# Fitting a minibinder to a pneumococcal phosphodiesterase

An aspartate stood out at this site, a negative charge among the greasy side chains of a helix, close to exposed strands. The target was a glycerophosphodiester phosphodiesterase family protein from Streptococcus pneumoniae, possibly just one domain.

Target sequence: MKQNGIRIAAHRGTNGGNILQNTSKAYLNSIRHNADMFEVDVIRSKDGEFFAFHDGQEPLVFGEKIDIRTLSSEEIQRKECFNSLNEPILQKIEKISDVLKNFEGQSLINIDRSWFYWDTFLDKLKIYPSLNQVLLKSPVKKELLEMLRDSGLNVMYMPIIKTIEELDFVLSFEGINTV

We started from this 74-residue minibinder: NSGNQAFPIEWDPKASDDENTDIAMEMLRRIVRFLRERGIDFDDLLDSAWESFRPYMSARNQRRFLRLIGELRQ

Predicted starting complex, target first:
Amino acid sequence: MKQNGIRIAAHRGTNGGNILQNTSKAYLNSIRHNADMFEVDVIRSKDGEFFAFHDGQEPLVFGEKIDIRTLSSEEIQRKECFNSLNEPILQKIEKISDVLKNFEGQSLINIDRSWFYWDTFLDKLKIYPSLNQVLLKSPVKKELLEMLRDSGLNVMYMPIIKTIEELDFVLSFEGINTV
Amino acid sequence: NSGNQAFPIEWDPKASDDENTDIAMEMLRRIVRFLRERGIDFDDLLDSAWESFRPYMSARNQRRFLRLIGELRQ
């Protein structure tokens, strides 16, 4: 069944702008063989390391207004994290490589917001042994689809399609039809 | 999981139920046409589309959507 399944999921966007990830998870989880999927957001540090983090959450997580994409990986790993009560906690921001390693062979991994960093992220992903667990997302843009096609990665791809024109572009794009 | 593709169709909260349903139906037609032309089985896609979209549709639009699914199966 998995090998023959092409999936459609309905997404209801919200004014908060984050419903795609949450809705996609809910609908994909209703499909039996996708029940073990989780989402992870990605940012790139100043020195090119990738961390599981949603850009814009720095005030909530670190208690300060900063863009950690301007910090080195060492600086990010040293930062103290806080809970919702502004109390320090022992947990640290995780590297994407560690997340992938921890879930190897266990679940589908929906890597969101990586498309901002595909200039280096796709190369980092090439060394991961279980790419068939990886799902990448992006808006429908020619340059992004070309980057993904040219990478040769054997990953699942979930285009973020908002219009019929975008659907037609994705369906006509050479290379998607052969994966 | 080997080589599977997922085609999420975004439901716009700012659009009416009728508008979102019309767009979803047209997208489904285009995806099925694409798969049919290539000889790819789409029964699982139709089942997943029904299960995914039905919670967001009025009863009238559910009937319209289910009718389309029946037509697309043959």

It laid a strand along the target's R7 to H11, with a helix on either side. Every structure and binding outcome here was computed, and none came from an experiment.

## G3P and Q5Y

G3P with Q5Y gave a better predicted binder, which became the working design. On the binder's strand, Y5 kept glutamine's backbone hydrogen bond to target R7 and added packing against Y157, V170 and I176, plausibly because a ring suits nonpolar neighbours. Proline, in the preceding loop, only grazed the target. Their contributions could not be separated.

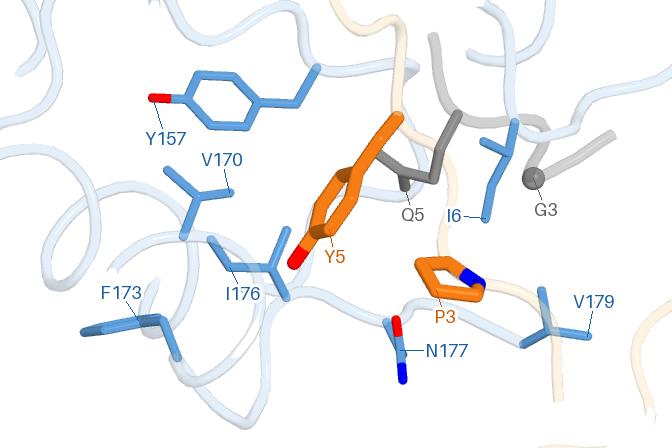
Q5Y and G3P near target Y157, V170 and I176, with old side chains gray, new ones orange and target residues blue. These views use one predicted model apiece and draw its polar contacts as dashes; the description keeps to bonds found in a majority of the models.

## I9F and E26L

Together, I9F and E26L were predicted to diminish binding. The binder's strand lost the backbone bond from position 9 to target A9, while leucine on the first helix scarcely reached target I164, where glutamate had packed. The pose shifted, and we kept the working design.

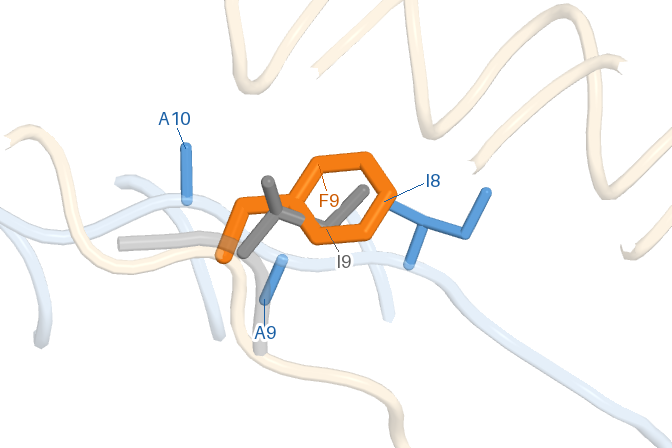
I9F beside target I8, A9 and A10.

## Y5M and P13S

The Y5M and P13S variant was a poorer predicted binder and was dropped. Methionine still found nonpolar partners, but its backbone bonded to target N177 instead of R7, and the binder moved, suggesting disturbed strand pairing. Serine gave up only a glancing loop contact with target G13.

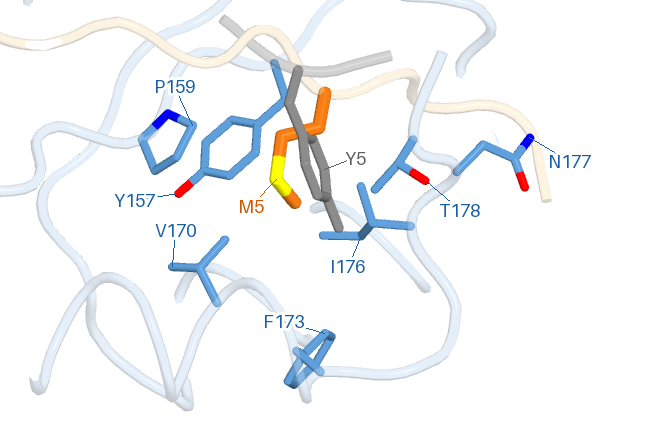
Y5M near target P159, V170 and N177.

## R30T and L45R

With R30T and L45R, predicted binding diminished sharply, and no reliable pose emerged. Binder R30 had formed a salt bridge with that helix aspartate, D168, which threonine could not replace. On the second helix, L45 had covered target I6 and I8, probably awkward company for a charge. Either substitution could have been responsible, and neither was kept.

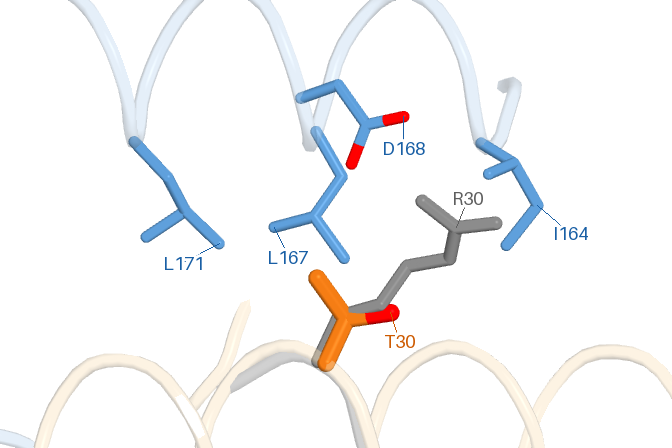
R30T laid onto the earlier pose, near target I164, L167 and D168.

## P8E and F34H

P8E and F34H produced a far better predicted binder, our next working design. Proline had packed against target M158 and P159. Glutamate added a salt bridge to K137 and backbone bonds to P159 and I161. Remember that proline lacks a backbone NH, so replacing it probably helped the strand pair. On the first helix, histidine retained phenylalanine's contact with target L171 but lost I6; its share of the gain was unknown.

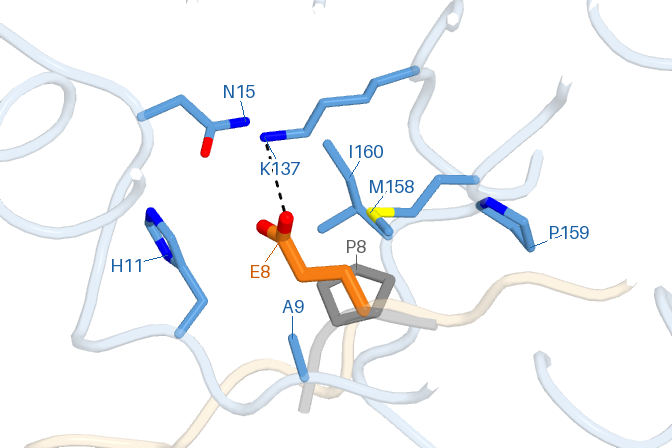
P8E among target H11, K137, M158 and P159.

## D41L and S52M

D41L plus S52M left predicted binding essentially unchanged. Loop position 41 merely brushed target I6 either way. On the second helix, methionine still packed against target A9 but lacked serine's hydrogen bond to the A10 backbone, so that bond seemed dispensable here. The working design stayed.

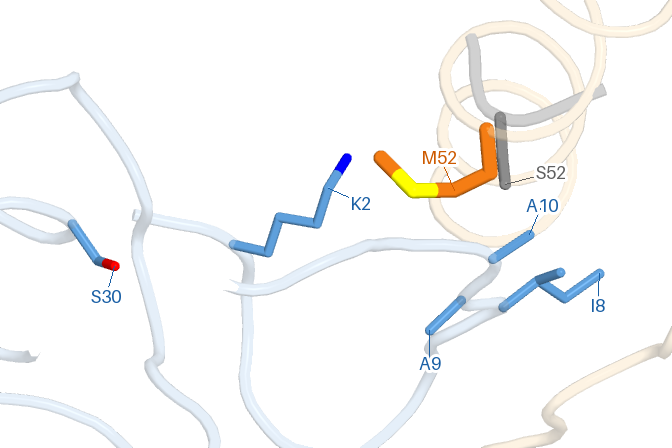
S52M beside target I8, A9 and A10.

## D44Q and F53W

Predicted binding was also similar with D44Q and F53W, both on the second helix and neither retained. Glutamine lost a marginal contact with target I6. Phenylalanine had spanned target I8, A9 and A10, whereas tryptophan met only A10: a bigger ring bought no extra coverage.

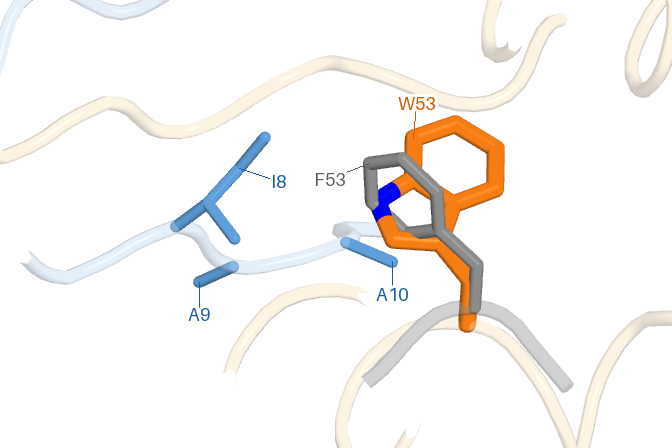
F53W near target I8, A9 and A10.

## E10Y and W11H

E10Y with W11H made a comparable predicted binder, which we left behind. At this end of the binder's strand, tyrosine preserved the backbone bond to target I161. Histidine kept tryptophan's backbone bond to target H11, though not the one to G13. The main chain apparently mattered more than the side chains.

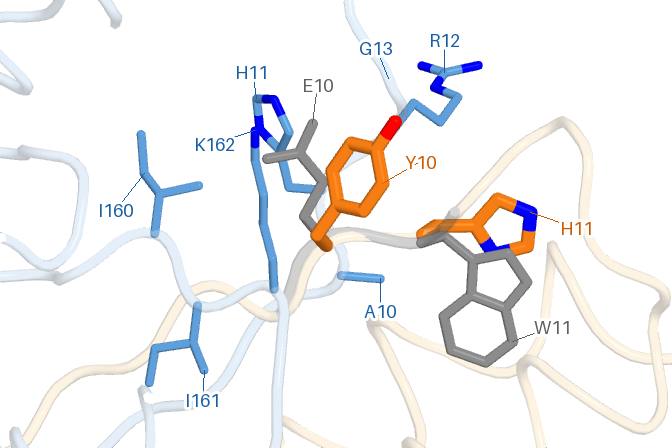
E10Y and W11H near target H11, I161 and K162.

## A6V and M27D

A6V and M27D were predicted to diminish binding severely, leaving no trustworthy pose, and were discarded. Binder M27, on the first helix, had nestled among target I161, T163, I164 and L167, where burying aspartate's charge would probably be costly. But valine might also have crowded target M158, against which the strand's small alanine had rested.

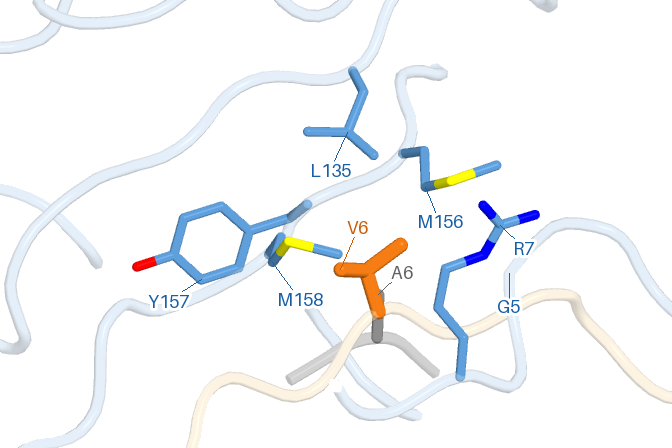
A6V laid onto the earlier pose, near target R7 and M158.

## N1H and E10L

Combining N1H and E10L hardly altered predicted binding, so the working design stood. The binder's first residue had no lasting contact in either form. Leucine packed against target H11, I160 and K162 and, like glutamate, bonded to I161 through its backbone.

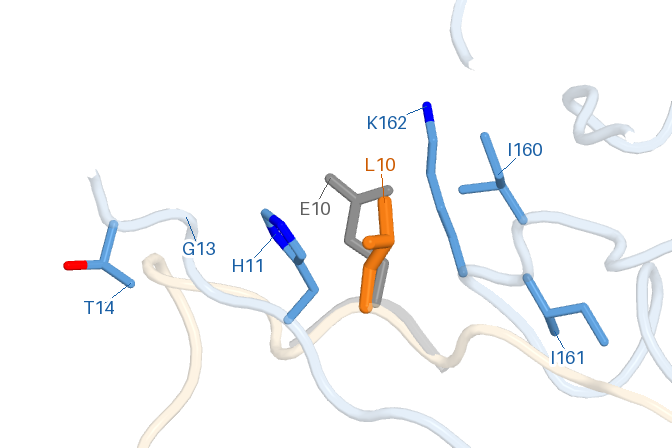
E10L beside target H11, I160 and K162.

## F7Y and W11L

The strand substitutions F7Y and W11L were roughly neutral for predicted binding and went no further. Tyrosine kept phenylalanine's packing on target I8, I161 and L171, although its backbone bond to R7 was lost. Leucine preserved the backbone bond to target H11, again suggesting that tryptophan's ring was optional.

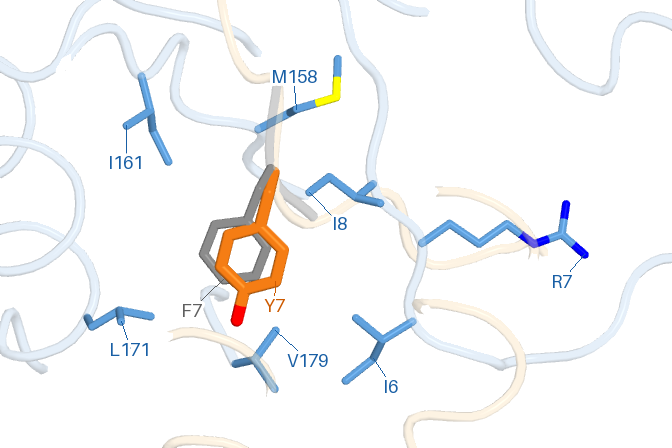
F7Y among target I8, I161 and L171.

## E10V and L45Y

Nor did E10V with L45Y move predicted binding appreciably, and we kept neither. Valine was another side chain at binder position 10 compatible with backbone bonding to target I161. Tyrosine covered target I6 and I8 as leucine had, adding R7, so that patch seemed to accept an uncharged ring.

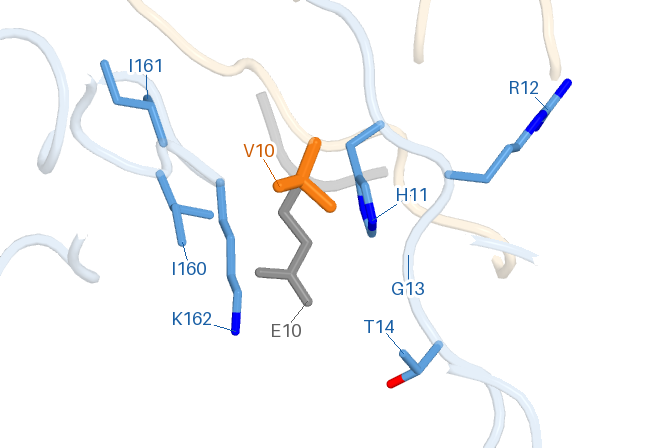
E10V near target I161 and K162.

## I9V and S52I

I9V and S52I yielded a poorer predicted binder, also set aside. Valine, one carbon shorter, held the backbone bonds to target A9 and H11 but lost packing on I8 and I161. Isoleucine at 52 lost serine's bond to target A10, but so had methionine without evident cost. That pointed tentatively to position 9, although isoleucine's branching could also have mattered.

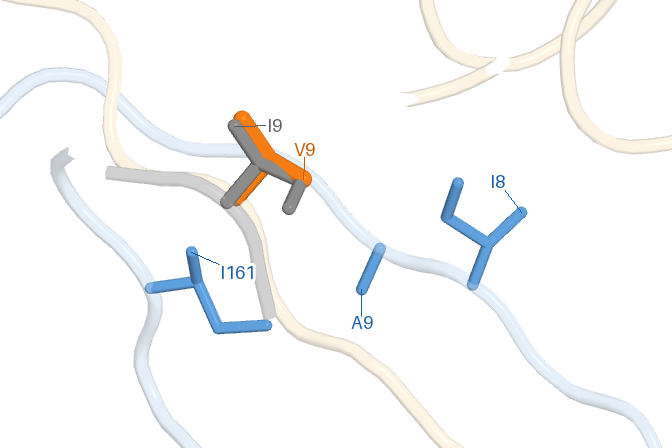
I9V beside target I8, A9 and I161.

## Y5F and R30F

Y5F paired with R30F was predicted to diminish binding and was not adopted. F5 touched target I6 but lost tyrosine's backbone bonds to I6 and R7. F30 packed along the target helix without the D168 salt bridge. Both variants that removed this arginine suffered, consistent with a useful charge pair, though neither isolated it.

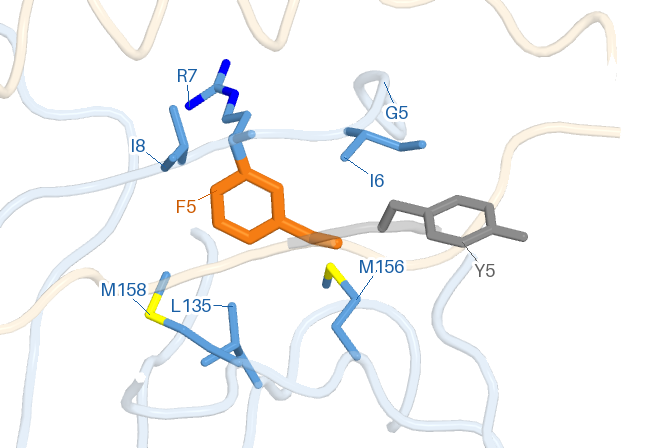
Y5F near target I6, R7 and M158.

## D18E and N20Q

D18E and N20Q were predicted to boost binding and were carried forward. Neither position, both on the binder's first helix, touched the target steadily before or after. Elsewhere, binder N4 gained a backbone bond to target N177, and binder W11 packed against A10 and R12. Glutamate and glutamine generally suit helices better than their shorter counterparts, but the contacts offered no direct explanation.

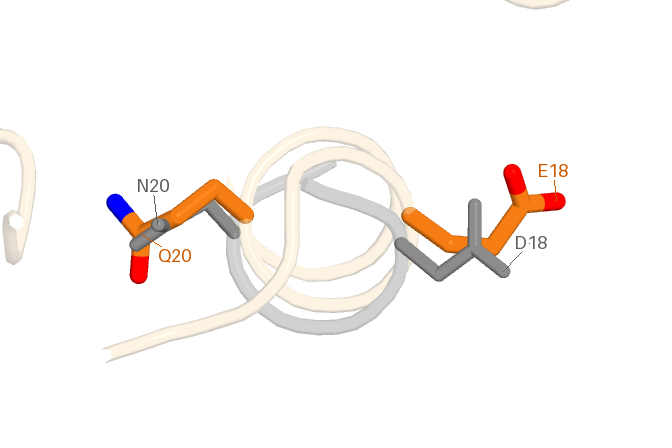
D18E and N20Q, with no target residue close enough to draw.

## What this target wants

The best design carried G3P, Q5Y, P8E, D18E, N20Q and F34H. It was a far better predicted binder than the start, with a confidently modelled interface.

Its sequence: NSPNYAFEIEWDPKASDEEQTDIAMEMLRRIVRHLRERGIDFDDLLDSAWESFRPYMSARNQRRFLRLIGELRQ

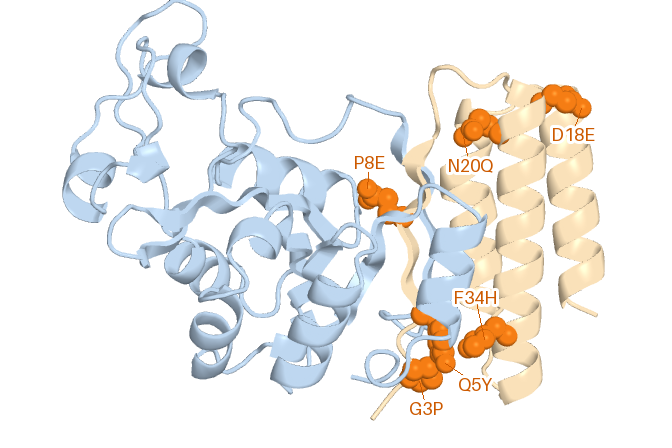
The final complex, target pale blue and binder pale orange, with side chains changed from the start as orange spheres.

With substitutions always paired, individual preferences remained inferences. The predictions favored a binder strand bonded to target R7, A9, H11, P159 and I161, carrying tyrosine at 5, alanine at 6, an aromatic at 7, glutamate at 8 facing target K137, and isoleucine at 9. Positions 10 and 11 tolerated variety while their backbones stayed paired.

On the binder's helices, they favored nonpolar M27 against target I164 and L167, R30 opposite target D168, and a bulky, uncharged residue at 45 over target I6 and I8. They argued against charging those greasy patches, removing the arginine, or disturbing the strand's pairing and snug packing.